# Reshaping a nanobody against ClpS

Our target is the Clp protease adaptor protein ClpS from a Chlorobiota bacterium: MFLMHSTEQAPDILEIYEIETVDSQNANGNGNVILFNDDYHTFDDVIVQILKATHCSIQKAEQYTWEVHNNGKSNVFQGSIVDCLFVSAVLEEIDLKTHIEY

Our starting binder is this nanobody: QVQLVESGGGLVRTGGSLRLSCAASGSIFKDFIFKWYRQAPGLQREWIATILVLGYVQYASSVEGRFTGSRENEETVYLYLNNLEPEDTAVYYCEVFLLQELEYYWGQGTQVTVSS

Predicted complex (target, then binder):
Amino acid sequence: MFLMHSTEQAPDILEIYEIETVDSQNANGNGNVILFNDDYHTFDDVIVQILKATHCSIQKAEQYTWEVHNNGKSNVFQGSIVDCLFVSAVLEEIDLKTHIEY
Amino acid sequence: QVQLVESGGGLVRTGGSLRLSCAASGSIFKDFIFKWYRQAPGLQREWIATILVLGYVQYASSVEGRFTGSRENEETVYLYLNNLEPEDTAVYYCEVFLLQELEYYWGQGTQVTVSS
Repeated sequence: MFLMHSTEQAPDILEIYEIETVDSQNANGNGNVILFNDDYHTFDDVIVQILKATHCSIQKAEQYTWEVHNNGKSNVFQGSIVDCLFVSAVLEEIDLKTHIEY
Repeated sequence: QVQLVESGGGLVRTGGSLRLSCAASGSIFKDFIFKWYRQAPGLQREWIATILVLGYVQYASSVEGRFTGSRENEETVYLYLNNLEPEDTAVYYCEVFLLQELEYYWGQGTQVTVSS
């Protein structure tokens, strides 16, 4: 469950993601990025990172964060596999946990 | 440049109720996440509630069921304090996080005093 207020700072992050070339079945954006709950990030941190990763509206970023908080996870992005890899990489810059489905 | 104006504090008897308000102004952006804190004499500041842009509210366990947060509009939130007890005596603070600026602003606080 995300923290409603700041308690601790996470360290900076390394990431390595290989870009996969997906076949034509995913060219129309069949990938999904699933964001999972944790006990380390504040709502503020998560909302900001979703905005950075997906360029969605503030209202959507807040809705996704609330869904993760209450339901344990949320589908925060749908698009090509390449785009999902980039979105996941940005979310994981602050150690958020993601999974790509397609 | 964001200004926060808290109001609604005062003296109330045990079992009484108050409505606190917090109004944010001074920005063309309105996506404020409001948080309520309190600090009793000799204690650390305690988080009470967070009111999100869409109006979702989460509460500290110490006040859940007695306090209700609500958003009146983009710039104003309320905290309804019900069934007040002497241990609720504190200065109540509003904090706002403005998402477009990634900046935090604090109010000066409003005193709530609950008498026996």

Let's look at the site. The target's helices offer a hydrophobic patch of Phe43, Ile47, Val48, Ile58 and Trp66, along with the acidic Asp44 and Glu62. The nanobody's CDR2 lies against Glu62 and Trp66, CDR3 covers the aliphatic residues, and Lys35 of CDR1 forms a salt bridge with Asp44. The binder also reaches the target's Met4, His5 and His69.

Every structure and every change in binding here comes from computation, not measurement. Numbering runs sequentially along each chain, without an antibody scheme. All replacements are in the binder, and each mutant is compared with the parent sequence, the best design so far.

## Tyrosine at 54, tryptophan at 97, proline at 102

Tyrosine in place of Leu54, tryptophan in place of Phe97 and proline in place of Leu102 appear highly detrimental to predicted binding. In the parent, Leu54 rests on the target's Gln59 and Glu62, while the other two cover its Val48. The mutant has no reliable pose, so we can only suspect the larger rings or proline's constrained backbone.

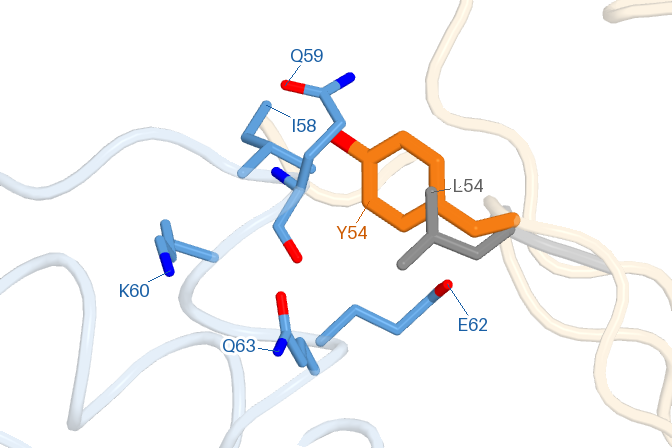
Tyrosine in place of Leu54, overlaid on the parent's pose near target Gln59 and Glu62, with the old side chain gray, the new one orange and target residues blue. Here and below, any dashes link polar atoms that lie close in one sampled model; the description keeps to bonds found in a majority of the models.

## Isoleucine at 54, arginine at 99, phenylalanine at 104

Isoleucine in place of Leu54, arginine in place of Leu99 and phenylalanine in place of Tyr104 sharply weaken predicted binding. No dependable complex emerges. Arginine brings a charge where leucine meets the target's Ile47 and Ile58, and phenylalanine lacks a hydroxyl for hydrogen bonding to its Asp44. Either could contribute.

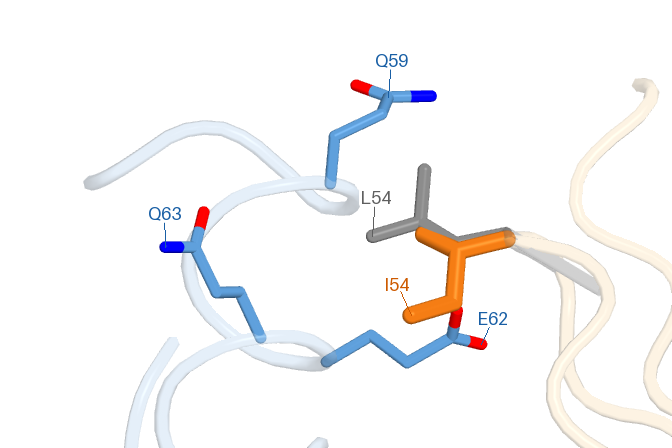
Isoleucine in place of Leu54, overlaid on the parent's pose beside target Gln59, Glu62 and Gln63.

## Isoleucine at 52, threonine at 56, glutamine at 102

For this binder, isoleucine in place of Leu52, threonine in place of Tyr56 and glutamine in place of Leu102 are expected to hinder binding greatly. The original residues cover the target's Phe43, Trp66 and Val48. The mutant's placement is uncertain, but two polar replacements plausibly make a poorer cover for these hydrophobic groups.

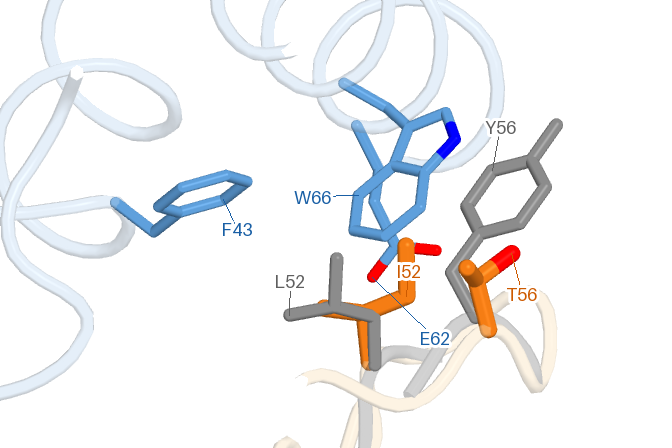
Isoleucine in place of Leu52 and threonine in place of Tyr56, overlaid on the parent's pose near target Phe43, Glu62 and Trp66.

## Threonine at 58

Threonine in place of Gln58 appears beneficial to predicted binding. Glutamine touches the target's Met4, Trp66 and His69, and hydrogen bonds to that histidine. The shorter threonine keeps only Trp66, so the contacts alone don't explain the gain. This mutant becomes the parent sequence.

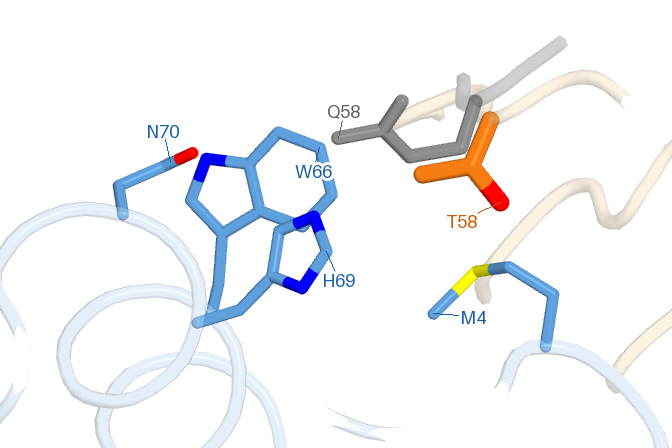
Threonine in place of Gln58, with target Met4, Trp66 and His69.

## Valine at 52, phenylalanine at 56

Valine in place of Leu52 and phenylalanine in place of Tyr56 greatly weaken modelled binding. In the parent, Leu52 contacts the target's Phe43 and Glu62, and Tyr56 its Trp66. Both replacements are conservative, yet no trustworthy pose remains to show us what goes amiss.

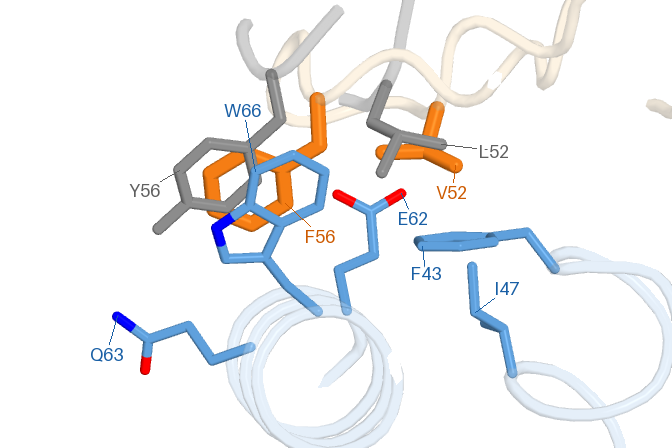
Valine in place of Leu52 and phenylalanine in place of Tyr56, near target Phe43, Glu62 and Trp66.

## Tyrosine at 50, methionine at 100

For this binder, tyrosine in place of Thr50 and methionine in place of Gln100 severely hinder predicted binding. Thr50 only grazes the target's Met4, while Gln100 lies against its Ile58. The mutant cannot be placed with confidence; perhaps a large ring at the base of CDR2 crowds the interface.

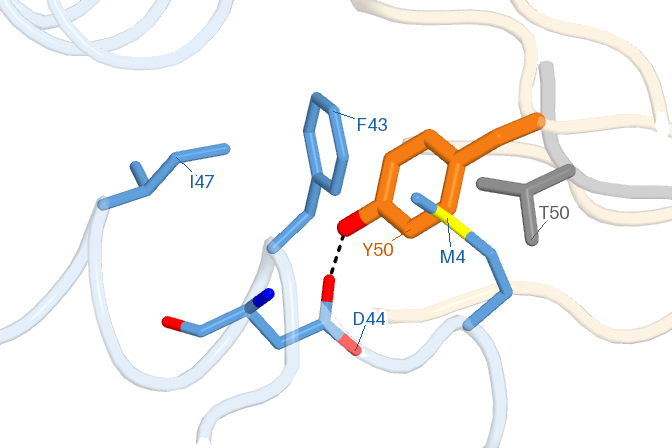
Tyrosine in place of Thr50, near target Met4, Phe43 and Asp44.

## Proline at 56, glutamine at 58

Proline in place of Tyr56 and glutamine in place of Thr58 appear very detrimental to computed binding. Both parent residues lean on the target's Trp66, and the mutant finds no convincing pose. Since the starting design docks with glutamine here, suspicion falls on proline, which removes an aromatic ring and restricts the backbone.

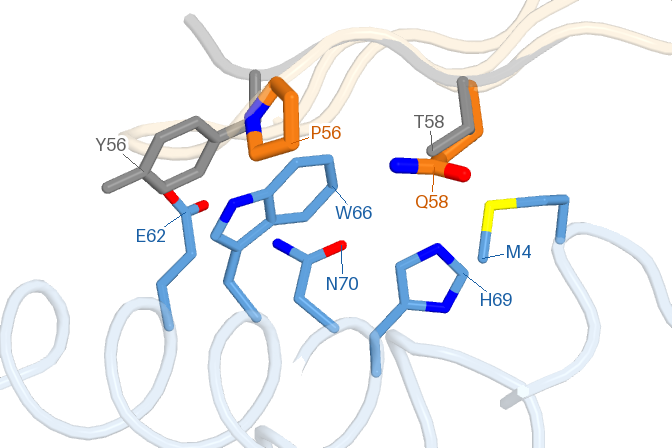
Proline in place of Tyr56 and glutamine in place of Thr58, overlaid on the parent's pose near target Trp66 and His69.

## Tyrosines at 53 and 54, leucine at 56

Tyrosine in place of both Val53 and Leu54, with leucine in place of Tyr56, drastically weakens predicted binding. In the parent, the backbone at 53 and 54 hydrogen bonds to the target's Glu62. Two bulky rings may disturb that arrangement, though we have no reliable pose to check.

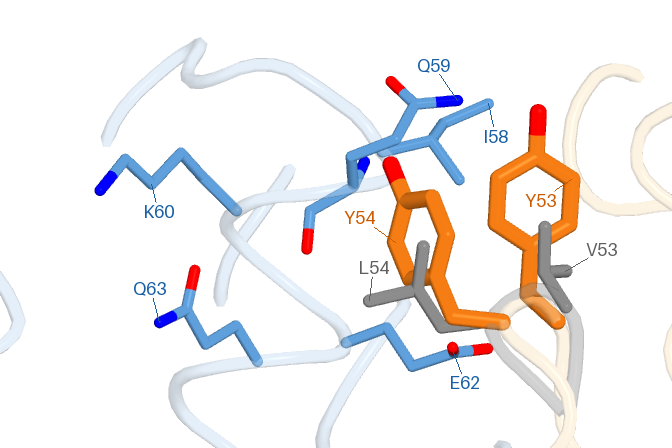
Tyrosines in place of Val53 and Leu54, overlaid on the parent's pose near target Ile58, Gln59 and Glu62.

## Serine at 29, valine at 52, glutamine at 58

For this binder, serine in place of Phe29, valine in place of Leu52 and glutamine in place of Thr58 help predicted binding. Notice that the pose shifts. Val52 keeps leucine's contacts with the target's Phe43 and Glu62 and adds Ile47. Gln58 has different partners from before: it sits against the target's Thr42 and Phe43 and hydrogen bonds to the backbone of His41 and Phe43, a job that suits its long, amide-tipped side chain. Position 29 has no lasting contact either way.

Elsewhere, the binder's Ile33 and Lys35 gain packing against target Asp44, and Trp47 meets target Thr42. Phe97 loses its contact with Asp44, and Tyr104 its hydrogen bond. We cannot divide the credit, and all three replacements enter the parent sequence.

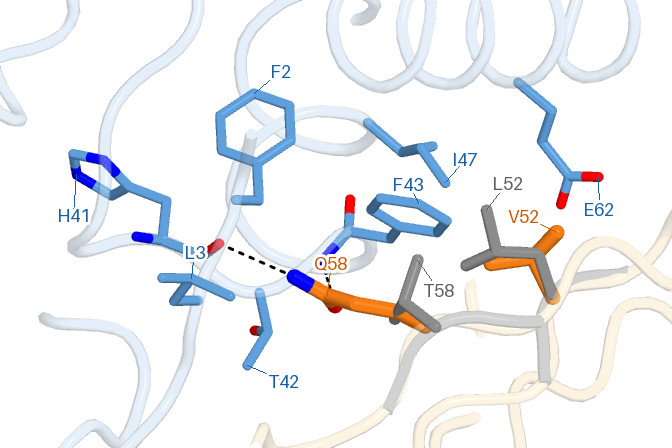
Glutamine in place of Thr58 and valine in place of Leu52, with the old binder overlaid on the new pose near target His41, Thr42, Phe43 and Ile47.

## Arginine at 35, tryptophan at 104

Arginine in place of Lys35 and tryptophan in place of Tyr104 appear strongly detrimental to modelled binding. Lys35 pairs with the target's Asp44, which Tyr104 now only brushes. Arginine preserves the charge, yet the pose becomes uncertain, suggesting that size and shape also matter around this aspartate.

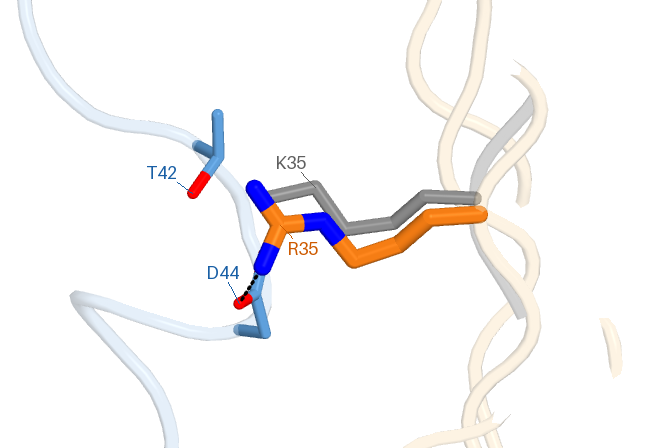
Arginine in place of Lys35, beside target Thr42 and Asp44.

## Phenylalanine at 56, asparagine at 98, arginine at 100

Phenylalanine in place of Tyr56, asparagine in place of Leu98 and arginine in place of Gln100 weaken predicted binding. Phe56 keeps the target's Glu62 and Trp66 and adds Gln63. Position 98 has no stable contact before or after, and Arg100 loses glutamine's faint touch on target Ile58. Between them, the unchanged Leu99 comes away from the target's Ile47 and Leu51, so its new neighbours may be unsettling CDR3.

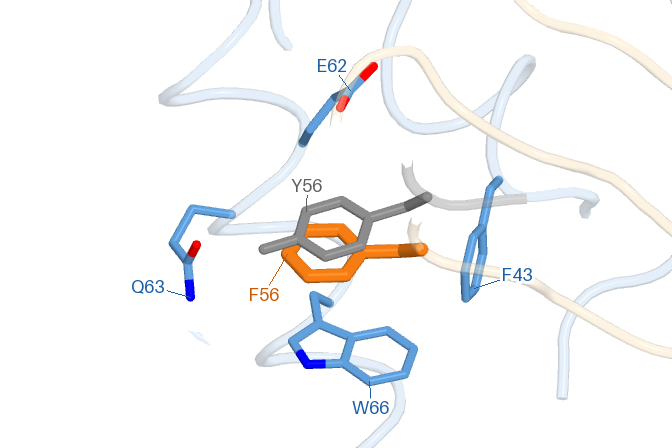
Phenylalanine in place of Tyr56, with target Glu62, Gln63 and Trp66.

## Phenylalanine at 54, lysine at 104

For this binder, phenylalanine in place of Leu54 and lysine in place of Tyr104 are expected to hinder binding severely. Lysine might seem a natural partner for the target's Asp44, but the binder's Lys35 already fills that role. The ring at 54 could also fit poorly against target Gln59 and Glu62. Without a credible pose, both remain conjectures.

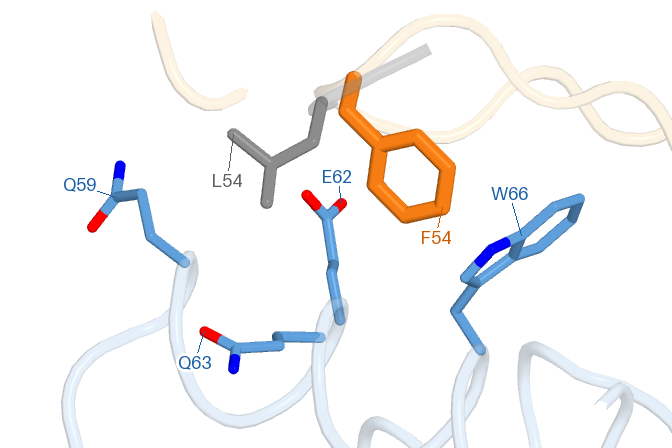
Phenylalanine in place of Leu54, near target Gln59, Glu62 and Gln63.

## Arginine at 33, methionine at 35, phenylalanine at 104

Arginine in place of Ile33, methionine in place of Lys35 and phenylalanine in place of Tyr104 appear highly detrimental to predicted binding. All three positions border the target's Asp44. Methionine cannot form the salt bridge, and a charge moved to position 33 apparently doesn't compensate, as no well-defined complex results.

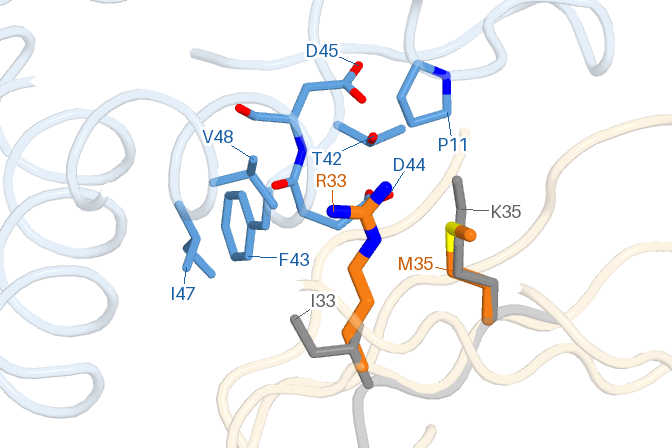
Arginine in place of Ile33 and methionine in place of Lys35, overlaid on the parent's pose near target Asp44 and Ile47.

## Phenylalanine at 56, leucine at 97

Phenylalanine in place of Tyr56 and leucine in place of Phe97 strengthen predicted binding. Phe56 retains the target's Glu62 and Trp66, so the hydroxyl seems dispensable in this pose. Leu97 only skims the target's Asp44 and Val48, where phenylalanine rested on Val48, and Leu99 loses target Leu51. These contacts offer no clear reason for the gain. Both replacements join the parent sequence.

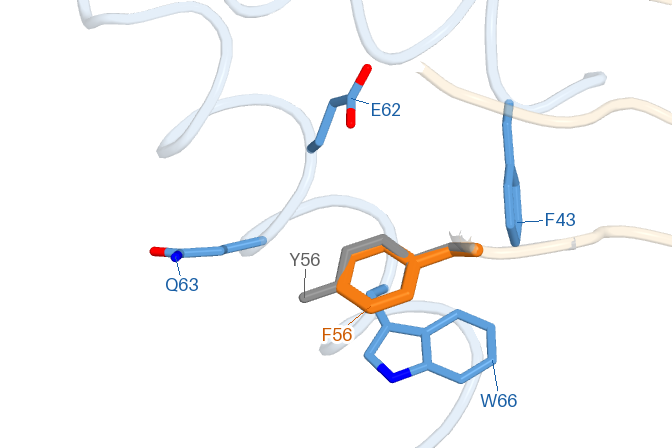
Phenylalanine in place of Tyr56, beside target Phe43, Glu62 and Trp66.

## Leucine at 57

For this binder, leucine in place of Val57 greatly hinders computed binding. Both residues make only glancing contact with the target's Phe43 and Trp66, which leaves the loss unexplained. Valine's branched shape may support the strand carrying the binder's Phe56 and Gln58.

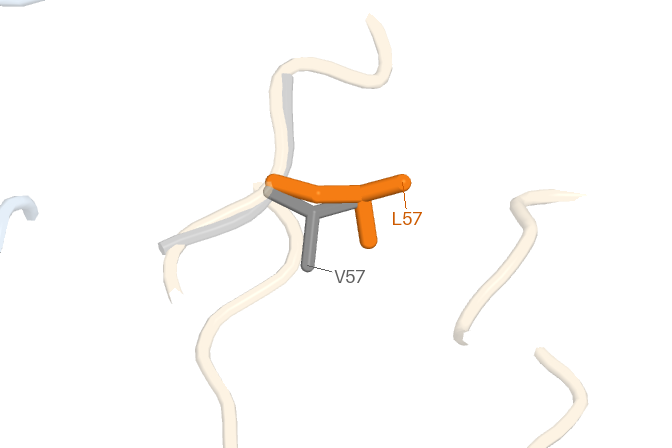
Leucine in place of Val57, with no target residue close enough to be drawn.

## Isoleucine at 53, phenylalanine at 54, isoleucine at 56

Isoleucine in place of Val53, phenylalanine in place of Leu54 and isoleucine in place of Phe56 appear very detrimental to predicted binding. Both backbone hydrogen bonds to the target's Glu62 survive, but Ile53 loses valine's packing against Ile58 and Glu62. Phe54 picks up that Ile58, Ile56 trades Glu62 for Phe43 while keeping Trp66, and Leu99 regains target Leu51. The new contacts seem a poor substitute for the original fit around Glu62.

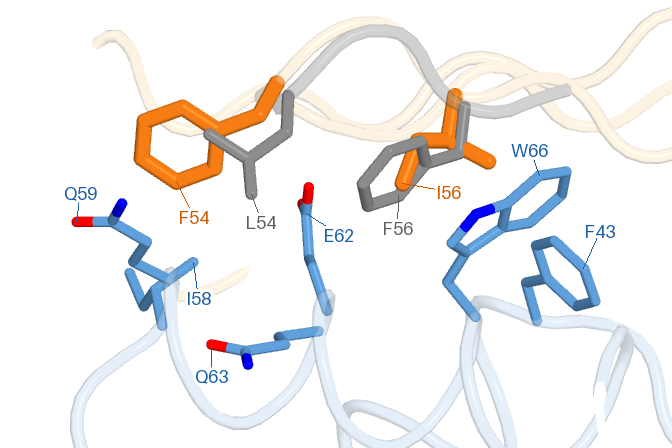
Phenylalanine in place of Leu54 and isoleucine in place of Phe56, with target Phe43, Ile58, Glu62 and Trp66.

## Leucine at 52, arginine at 56, asparagine at 98

Leucine in place of Val52, arginine in place of Phe56 and asparagine in place of Leu98 sharply weaken modelled binding. Arginine could in principle pair with the target's Glu62, but no reliable pose appears. Losing the ring against target Trp66 may be costly, and leucine may not suit the shifted pose.

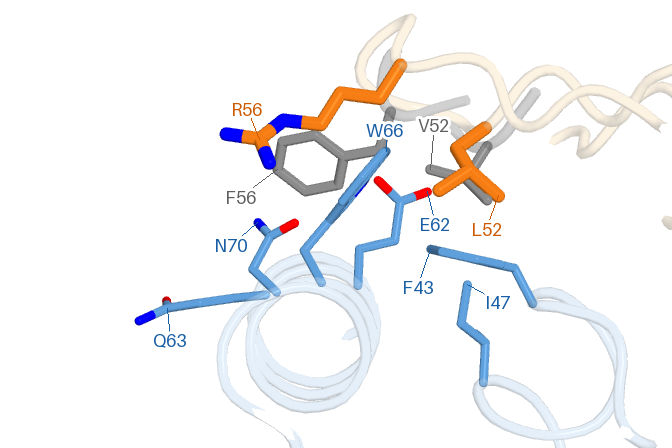
Leucine in place of Val52 and arginine in place of Phe56, near target Phe43, Ile47, Glu62 and Trp66.

## Aspartate at 52, isoleucine at 56

For this binder, aspartate in place of Val52 and isoleucine in place of Phe56 severely hinder predicted binding. The mutant's position is unresolved. Aspartate would put a negative charge against the target's hydrophobic Phe43 and Ile47 and beside its acidic Glu62, a likely penalty on top of losing the ring at 56.

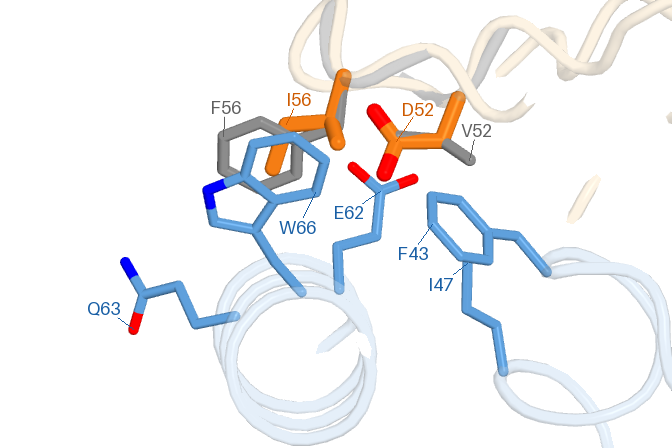
Aspartate in place of Val52 and isoleucine in place of Phe56, overlaid on the parent's pose near target Phe43, Ile47 and Glu62.

## The resulting design and what ClpS asks for

The best design overall is the mutant that introduces Phe56 and Leu97 together: QVQLVESGGGLVRTGGSLRLSCAASGSISKDFIFKWYRQAPGLQREWIATIVVLGFVQYASSVEGRFTGSRENEETVYLYLNNLEPEDTAVYYCEVLLLQELEYYWGQGTQVTVSS

It also carries Ser29 and Val52, while position 58 has returned to glutamine. Its interface is confidently modelled, and its predicted binding is far better than the starting design's. Notice that Val52 and Phe56 fare badly together in an earlier parent, so context matters.

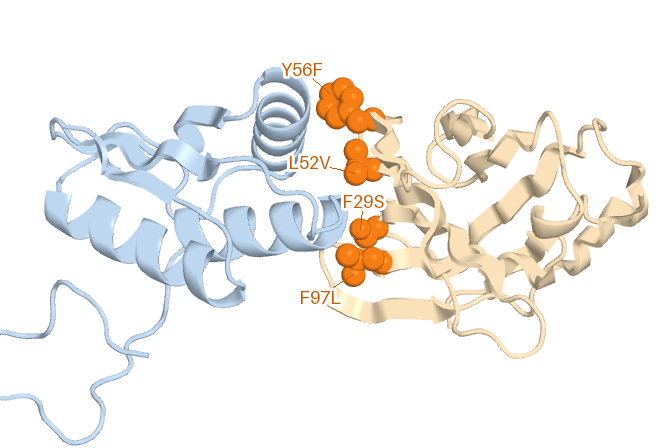
The final complex, with the target pale blue, the binder pale orange and side chains that differ from the start as orange spheres.

So what do the predictions favor? Over the target's Phe43, Ile47, Val48 and Ile58, they favor modest aliphatic side chains, such as the binder's Ile33, Val52, Leu99 and Leu102. Target Glu62 takes backbone hydrogen bonds from Val53 and Leu54, and target Trp66 is best served by an aromatic ring at 56. Target Asp44 pairs with lysine at 35. In the final pose, glutamine at 58 supplies an amide for the backbone of target His41 and Phe43.

The predictions disfavor leucine at 57. Less certainly, because these replacements come in combinations, they disfavor rings at 54, non-aromatic residues at 56, charges on the hydrophobic patch and any exchange of Lys35.